Target, the helix-turn-helix domain protein (modular protein) from Eubacteriales: MIEKIDFSKIENSHIKPLDFEVIKKAAKGDSESIRLVIDHYNPYLKELATKMLFDEFGQQYRYMDETVRCQLENKLIKSVLKFKIQI

Starting minibinder: DEEELSEEEKELAIELAKEAYEEAKKNGDEEIVVSLSDFPSKKVLAYRIQVTVILFAVAEANED

Predicted complex (target, then binder):
């Protein structure tokens, strides 16, 4: 069972505002704007993908699962592309 | 007039994003149409999109 990602992290991180024009262009598929969106979220995605694990001595350590981070990144791109913004 | 979001507006954005996810999944929607005229500002619309896209990403990751 995949551990559920806690949505309260979104509230606690206070997602920094992106410029509306960047979001608008990203939704239209502009690759540079999509990259700006991804870079904006990347620290947040890393935190969401980070697990607390135990080593062979029973000590707790942080592990950032890059596969999960990449999956979140890809799903974020798909979600951005779903939006059609009418002015 | 004020572009700052209240805590109630932030909570509403999260709830609407959850509803949007379930609706899109149920119907197989490929598109979410939003109009700037339905929002008090570009900042509010940008926030709603930002919350919704990350919620979709998290929800799909949890489903996998």
């Amino acid at each position: 069972m995949i551990e559920k990602i806690d949505f309260s992290k979104i509230e606690n991180s206070h997602i920094k505002p992106l410029d509306f024009e960047v979001i608008k262009k990203a939704a239209k598929g502009d690759s540079e704007s999509i990259r700006l969106v991804i870079d904006h979220y990347n620290p947040y995605l890393k935190e969401l993908a980070t697990k607390m694990l135990f080593d062979e001595f029973g000590q707790q350590y942080r592990y950032m699962d890059e596969t999960v981070r990449c999956q979140l990144e890809n799903k974020l791109i798909k979600s951005v592309l779903k939006f059609k913004i009418q002015i | 007039d004020e572009e700052e979001l209240s805590e109630e507006e932030k909570e509403l954005a999260i709830e609407l994003a959850k509803e949007a996810y379930e609706e899109a999944k149920k119907n197989g929607d490929e598109e979410i149409v939003v109009s700037l005229s339905d929002f008090p500002s570009k900042k509010v619309l940008a926030y709603r999109i930002q919350v919704t896209v990350i919620l979709f990403a998290v929800a799909e990751a949890n489903e996998d």

All structures and effects on binding here are a prediction model's plausible estimates, not measurements.

## Mutant 1

Would p.Glu3Ala + p.Val53Ala make the binder better?

Probably not; predicted binding is worse, so the starting design remains the parent. In the binder's second helix, Val53 nestles among target Leu76, Ser79, Val80 and Phe83, whereas alanine reaches only Ser79 and Val80. Binder position 3, in a loop, has no stable contact either way. Lost hydrophobic packing is the likelier cause, although neither mutation is tested alone.

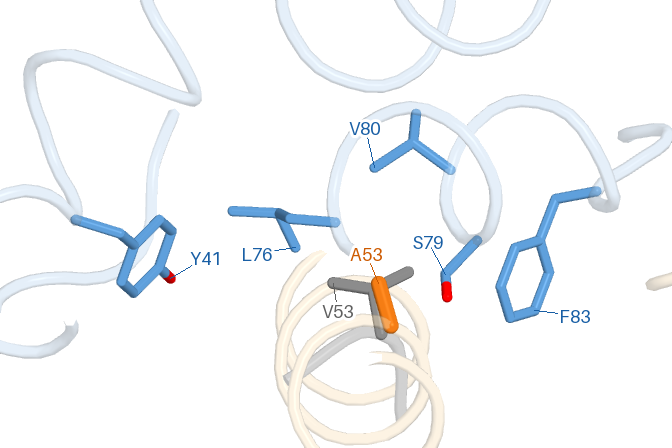
Binder p.Val53Ala, with the old side chain gray, the new one orange, and target Leu76, Ser79, Val80 and Phe83 blue. Dashes in these pictures mark polar contacts in a single prediction; the description keeps to bonds found in a majority of the models.

## Mutant 2

What is the net effect of p.Ser35Val + p.Lys42Tyr + p.Glu60Ile?

A large predicted loss in binding. In the parent's second helix, Lys42 and Glu60 form salt bridges with target Glu21 and Lys75, respectively, while Ser35 on its strand grazes target Gln86. Removing both charges may be costly, but the mutant cannot be placed reliably, so its contacts are unknown.

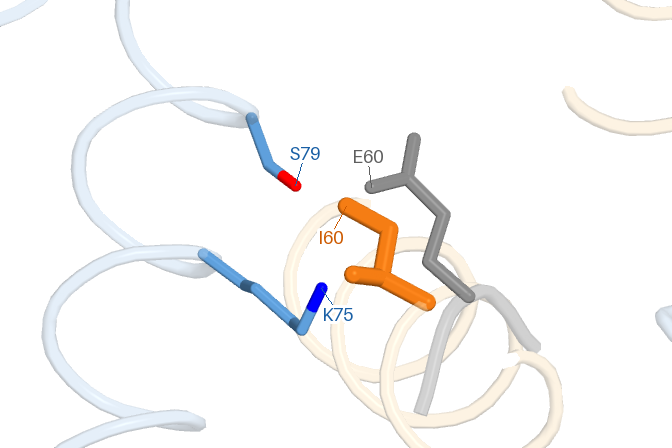
Binder p.Glu60Ile beside target Lys75 and Ser79.

## Mutant 3

Does p.Asp1Asn + p.Lys18Arg + p.Leu55Phe favour or disfavour binding?

It favours predicted binding, and this mutant becomes the parent. Binder Phe55, in the second helix, rests against target Phe7 as leucine did, perhaps benefiting from contact between aromatic rings. Binder positions 1 and 18 have no lasting partner before or after, while binder Gln50 gains packing and a side-chain hydrogen bond with target Tyr41. No single mutation can take the credit.

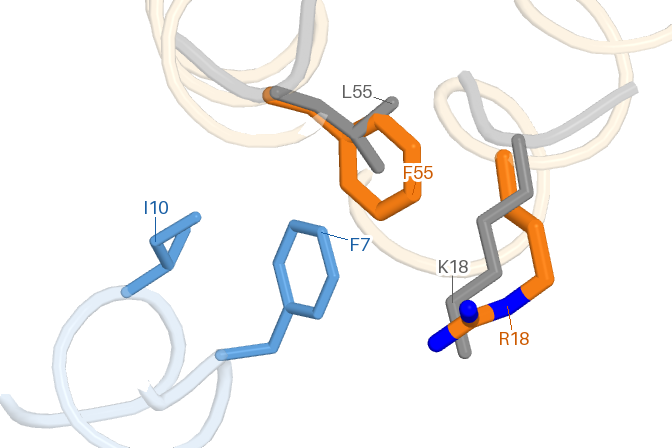
Binder p.Leu55Phe + p.Lys18Arg with target Phe7 and Ile10.

## Mutant 4

If the parent acquires p.Ser35Lys, which way does binding move?

Probably nowhere; the prediction stays about flat, and the parent is kept. On the binder's strand, lysine lies against target Gln86, which serine only brushes. Extra contact between flexible polar side chains seems to be worth little here.

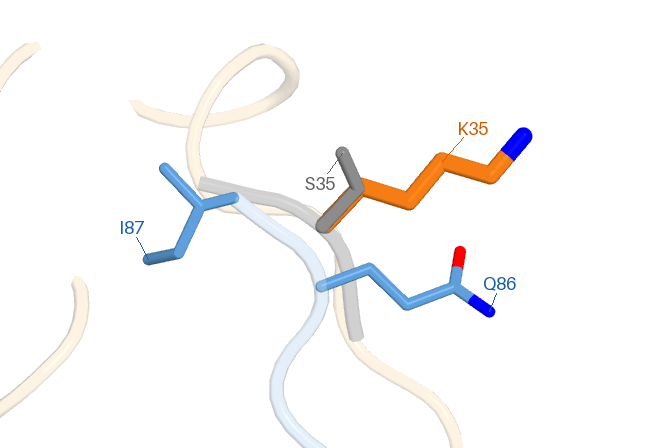
Binder p.Ser35Lys beside target Gln86 and Ile87.

## Mutant 5

What happens to binding with p.Ser35Lys + p.Phe56Arg?

It is predicted to weaken. Binder Lys35 again meets target Gln86 and is neutral alone, which points to position 56 in the second helix. There, phenylalanine leans on target Lys82, whereas arginine settles on target Ser79 and brings a positive charge near that lysine. Repulsion plausibly outweighs a new salt bridge from binder Asp29 to the same residue.

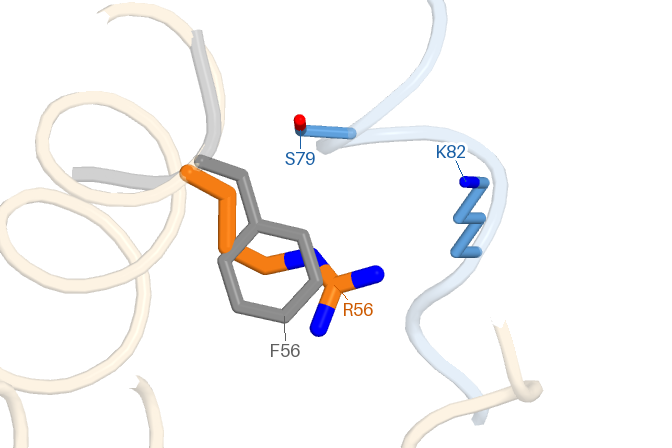
Binder p.Phe56Arg beside target Ser79 and Lys82.

## Mutant 6

Is p.Ile49Leu + p.Glu60Trp affinity-enhancing, affinity-reducing or affinity-neutral?

Strongly affinity-reducing, by prediction. In the parent's second helix, Ile49 fits among target Ile23, Phe83 and Ile85, while Glu60 touches target Lys75 and pairs with Lys78. Leucine changes the branching in a hydrophobic cluster, and tryptophan replaces a complementary charge with bulk. Either could hurt, and no dependable complex emerges to distinguish them.

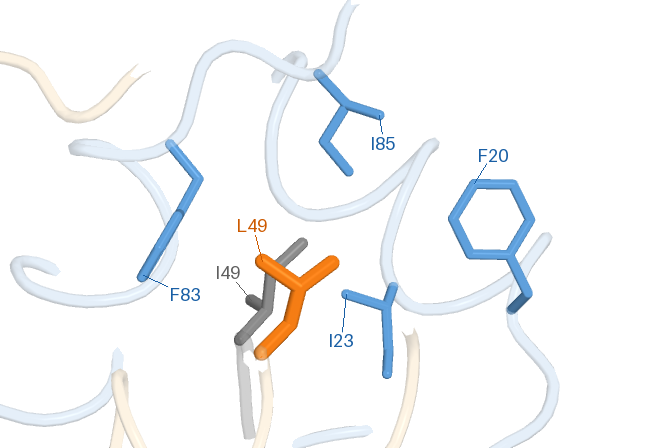
Binder p.Ile49Leu among target Phe20, Ile23, Phe83 and Ile85.

## Mutant 7

Would p.Gln50Lys improve the binder?

Probably not; modelled binding is far worse. Binder Gln50, midway along the second helix, sits among target Pro17, Leu18, Ile23 and Tyr41, hydrogen-bonding to Tyr41 and the Leu18 backbone. The lysine mutant's placement is uncertain, but burying a charge in this largely nonpolar pocket would probably be expensive.

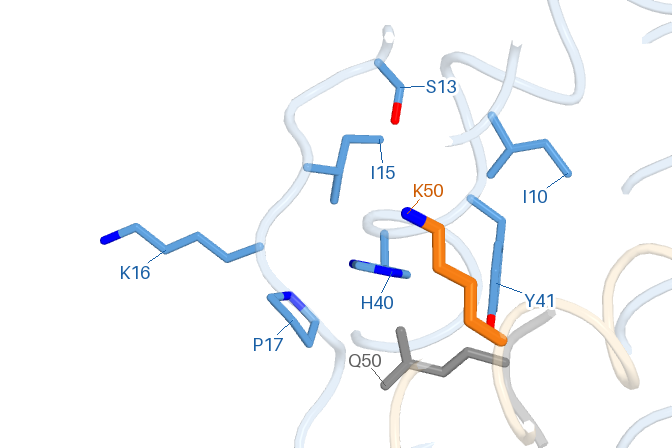
Binder p.Gln50Lys near target Ile15, Lys16, Pro17 and Tyr41.

## Mutant 8

What is the net effect of altering the parent by p.Lys42Trp + p.Ile54Trp?

A large loss in computed binding. The binder docks differently: its position 42 leaves target Phe20 and the salt bridge to Glu21 for Ile87. Its position 54, also in the second helix, leaves target Ile10 and Tyr41 for a patch including Ile23, Val37 and Val80. The rearrangement suggests that the original fit cannot accommodate one or both bulky rings.

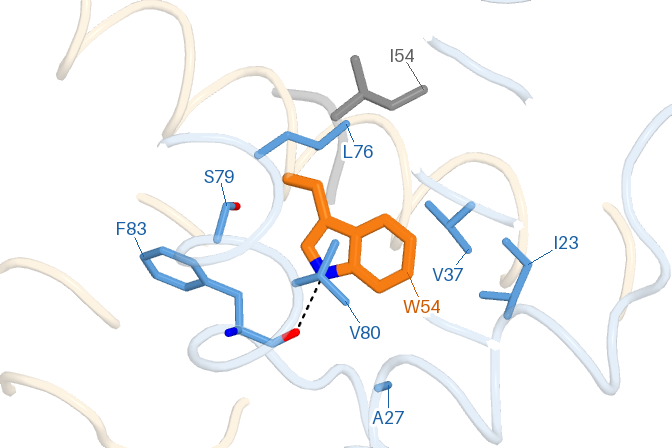
Binder p.Ile54Trp, with the old binder laid onto the new pose, among target Ile23, Ala27, Val37, Ser79 and Val80.

## Mutant 9

Is binding favoured or disfavoured by p.Ile32Glu + p.Val58Tyr + p.Ala61Thr?

It is heavily disfavoured in the model. On the binder's strand, Glu32 keeps the backbone hydrogen bonds to target Lys82 and Lys84, but loses packing against Lys82 and puts a charge beside Phe83. In the second helix, binder Tyr58 adds target Leu48 to valine's partners, and binder Thr61 shifts from target Lys75 to Leu72. Polar groups against hydrophobic surfaces, or crowding, could explain the loss.

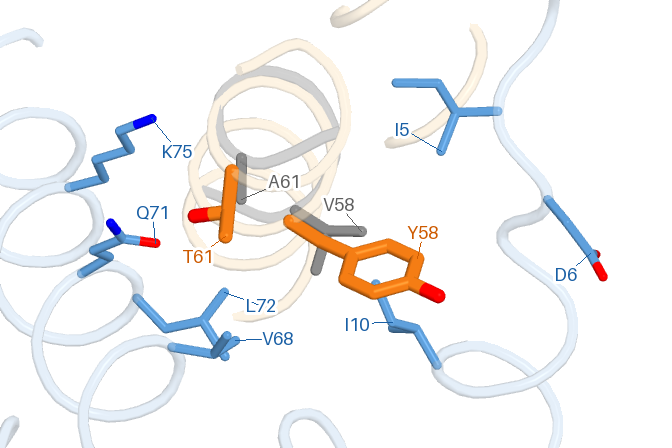
Binder p.Val58Tyr + p.Ala61Thr with target Ile5, Ile10, Leu72 and Lys75.

## Mutant 10

Supposing the parent takes on p.Asp29Tyr + p.Glu30Tyr, where does binding go?

Downward, the model suggests. In the loop before the binder's strand, Glu30 forms a salt bridge with target Lys82, which binder Asp29 just skims. Neither tyrosine makes a firm contact, and binder Glu60 also loses its bridge to target Lys78. This lysine-rich face seems to prefer acidic neighbours.

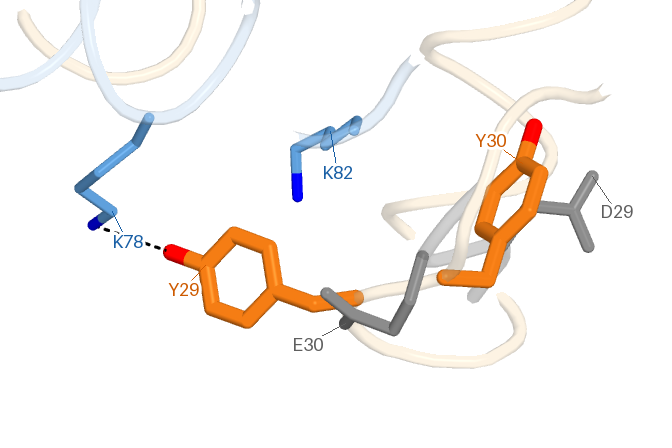
Binder p.Asp29Tyr + p.Glu30Tyr near target Lys78 and Lys82.

## Mutant 11

What happens to binding if we choose p.Gln50Trp?

It is expected to get much weaker. Binder Trp50 still hydrogen-bonds to target Tyr41 and now reaches Leu76, but gives up target Pro17, Leu18 and Ile23. Binder Lys42 and Ala46 also come away from target Phe20. The ring is probably too large for glutamine's pocket and disturbs the seating of the helix.

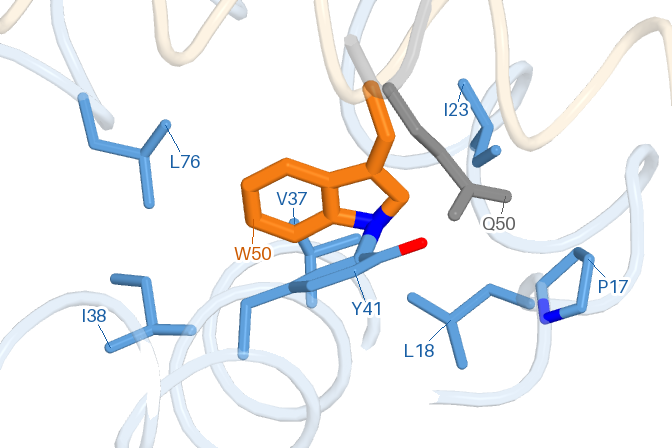
Binder p.Gln50Trp among target Pro17, Leu18, Ile23, Tyr41 and Leu76.

## Mutant 12

Does p.Phe55Leu + p.Phe56Leu + p.Ala61Val enhance affinity, reduce it or leave it alone?

It reduces predicted affinity. Along the binder's second helix, Leu55 keeps target Phe7 and adds Ile10, position 56 trades target Lys82 for Ser79, and position 61 trades target Lys75 for Gln71 and Leu72. Losing aromatic surface may matter, but the contacts identify no clear culprit.

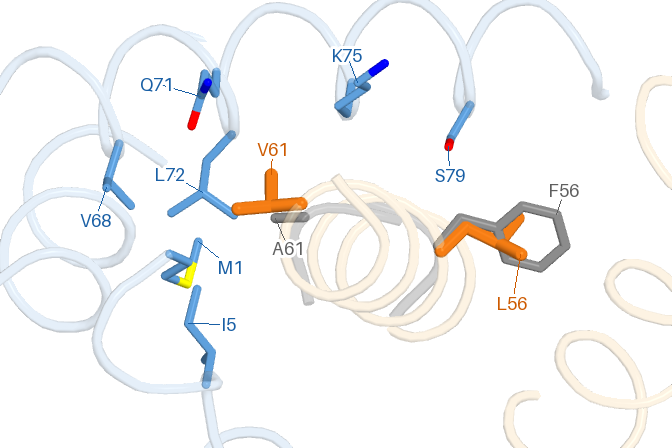
Binder p.Ala61Val + p.Phe56Leu with target Gln71, Leu72, Lys75 and Ser79.

## Mutant 13

Would p.Leu36Phe + p.Phe55Ile give a better binder?

Probably not; the prediction is far worse. Just past the binder's strand, Phe36 preserves backbone pairing with target Gln86 and gains Ile87. Binder Ile55 retains target Phe7 and adds Ile10, while binder Phe56 and Ala61 lose target Lys82 and Lys75, respectively. These modest changes do not explain so large a drop.

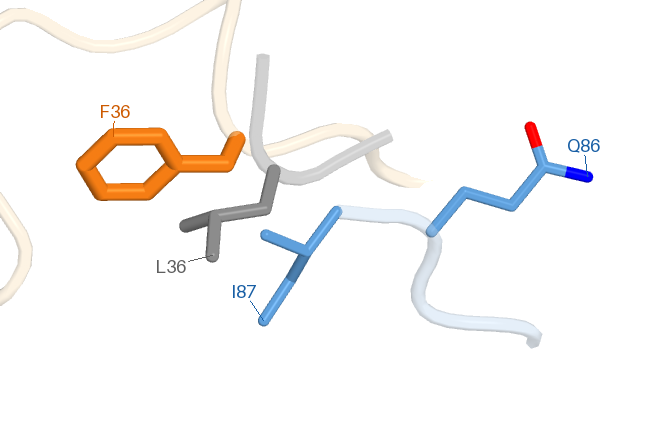
Binder p.Leu36Phe beside target Gln86 and Ile87.

## Mutant 14

What net change in binding follows p.Ser35Tyr + p.Lys42Arg + p.Gln50Met?

Essentially none is predicted, so the parent stays. Binder Tyr35 lies against target Gln86, and binder Arg42 preserves lysine's contacts with target Phe20 and Glu21. Binder Met50 loses glutamine's side-chain hydrogen bonds but occupies the same pocket, extending to target Ile15 and Lys16. A slender, uncharged side chain may suffice there, though the mutations could offset one another.

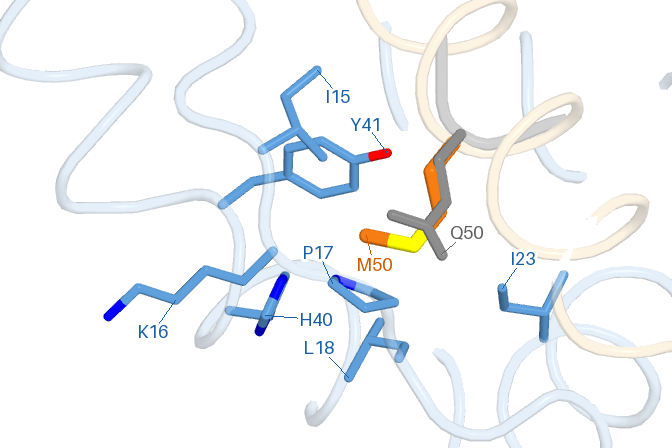
Binder p.Gln50Met among target Ile15, Lys16, Pro17, Leu18, Ile23 and Tyr41.

## Mutant 15

Does p.Glu3Ala + p.Lys10Tyr work for or against binding?

For it, according to the model, and this mutant becomes the parent. Neither original residue holds onto the target. Now Tyr10, in the binder's first helix, packs against target Glu11 and Asn12 and hydrogen-bonds to the backbone of target Ile10 and Glu11. Binder Ala3 only grazes target Asn12, which binder Leu5 and Glu7 also engage. Tyrosine's ring and hydroxyl offer a plausible explanation, but its effect is not isolated.

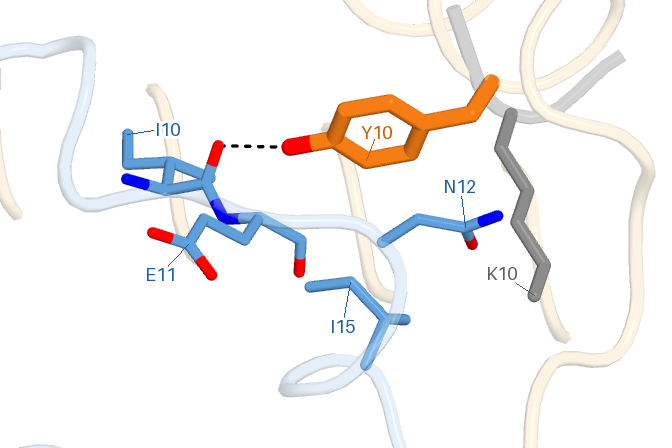
Binder p.Lys10Tyr beside target Ile10, Glu11, Asn12 and Ile15.

## Mutant 16

If the parent acquires p.Ala61Val alone, which direction does binding take?

Upward in the prediction, and the mutation is carried forward. Near the end of the binder's second helix, alanine touches target Leu72 and Lys75, whereas valine meets target Ile5, Gln71 and Leu72. Its extra methyl groups probably fill a small hydrophobic gap. Mutant 12 also contains this mutation, so its companions there, or the different parent, may mask the benefit.

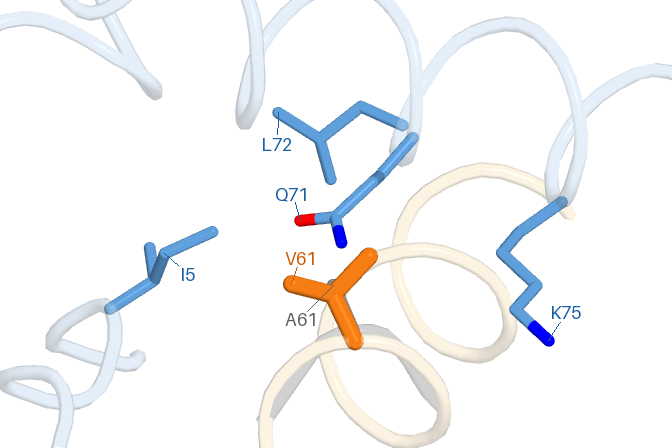
Binder p.Ala61Val among target Ile5, Gln71, Leu72 and Lys75.

## Mutant 17

What becomes of binding with p.Ser35Gly + p.Ala57Gly + p.Asn62Ser?

It is predicted to weaken sharply. In the parent's second helix, Ala57 sits against target Lys75 and Leu76, and Asn62 hydrogen-bonds to the backbone of target Ile5. Binder Ser35 scarcely reaches target Gln86. Smaller residues could forfeit these contacts, and glycines could loosen both strand and helix, but there is no trustworthy mutant complex to check.

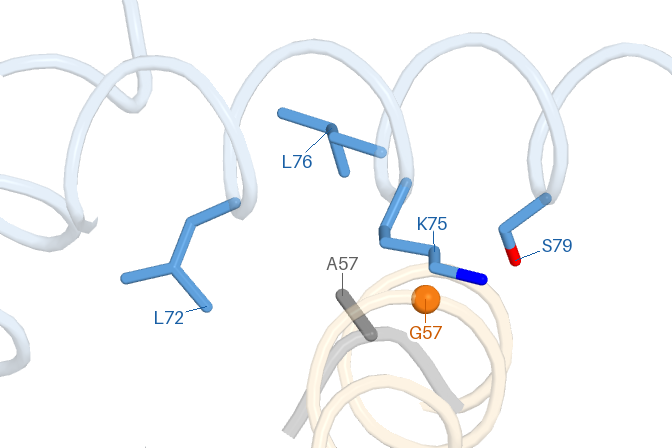
Binder p.Ala57Gly near target Leu72, Lys75, Leu76 and Ser79.

## Mutant 18

Does p.Phe56Arg alone count as affinity-enhancing, affinity-reducing or affinity-neutral?

Greatly affinity-reducing, as computed. In this parent Phe56 lies against target Ser79. Arginine keeps that contact but again brings positive charge close to target Lys82, supporting the repulsion inferred for mutant 5. Farther away, binder Tyr10 and Ile14 lose contacts with target Ile10.

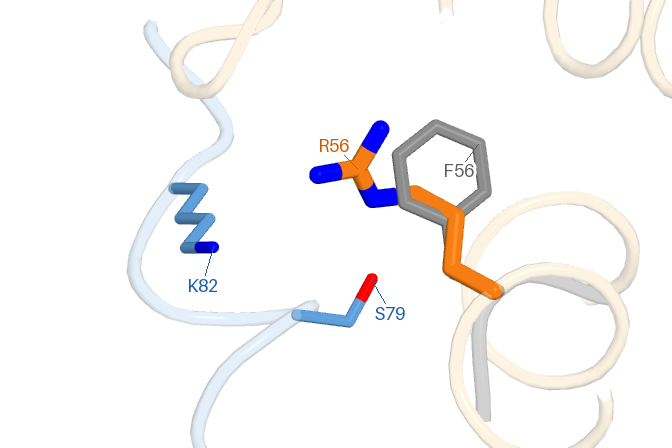
Binder p.Phe56Arg with target Ser79 and Lys82.

## Mutant 19

Would p.Ile54Leu make the binder better?

Probably not; predicted binding is worse, and the parent stands. Both side chains reach from the second helix to target Ile15, Tyr41 and Tyr44, but leucine exchanges target Leu48 for Ile10. Meanwhile, binder Tyr10 and Ile14 lose contacts with that same Ile10. Since size and hydrophobicity hardly change, shape seems to matter.

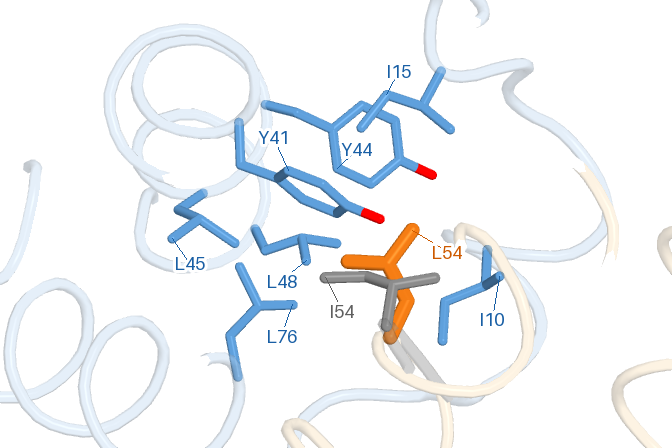
Binder p.Ile54Leu among target Ile10, Ile15, Tyr41, Tyr44 and Leu48.

## What the target wants

The best design overall is mutant 16: NEAELSEEEYELAIELAREAYEEAKKNGDEEIVVSLSDFPSKKVLAYRIQVTVIFFAVAEVNED

It carries p.Asp1Asn + p.Glu3Ala + p.Lys10Tyr + p.Lys18Arg + p.Leu55Phe + p.Ala61Val. Its predicted binding is far better than the starting design's, and its interface is modelled with confidence.

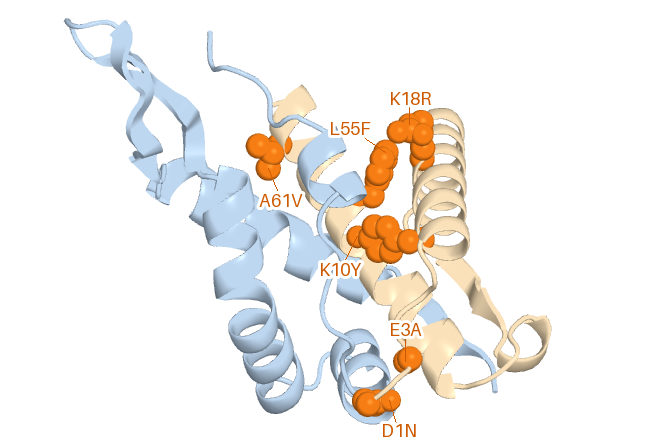
The whole final complex, with the target pale blue, the binder pale orange and side chains that differ from the start as orange spheres.

The predictions favour a closely fitted hydrophobic face on the binder's second helix: Ile49, Val53, Ile54, Ala57 and Val58, extended by Phe55 against target Phe7 and Val61 against target Ile5 and Leu72. Binder position 50 suits a slender, neutral residue, either glutamine or apparently methionine.

Around this core, they favour backbone pairing of binder Ile32, Val34 and Leu36 with target Lys82, Lys84 and Gln86, while binder position 35 has some freedom. The best model also has binder Tyr10 hydrogen-bonded to the backbone of target Ile10 and Ser13, and acidic binder Glu60 and Asp64 facing the target's lysines.

They disfavour positive charge at binder positions 50 and 56, tryptophan at 50 and even leucine at 54. Less certainly, because these mutations come in groups, they argue against shrinking core residues, adding glycines or bulky rings to the core, and removing the charges at binder positions 30, 42 and 60.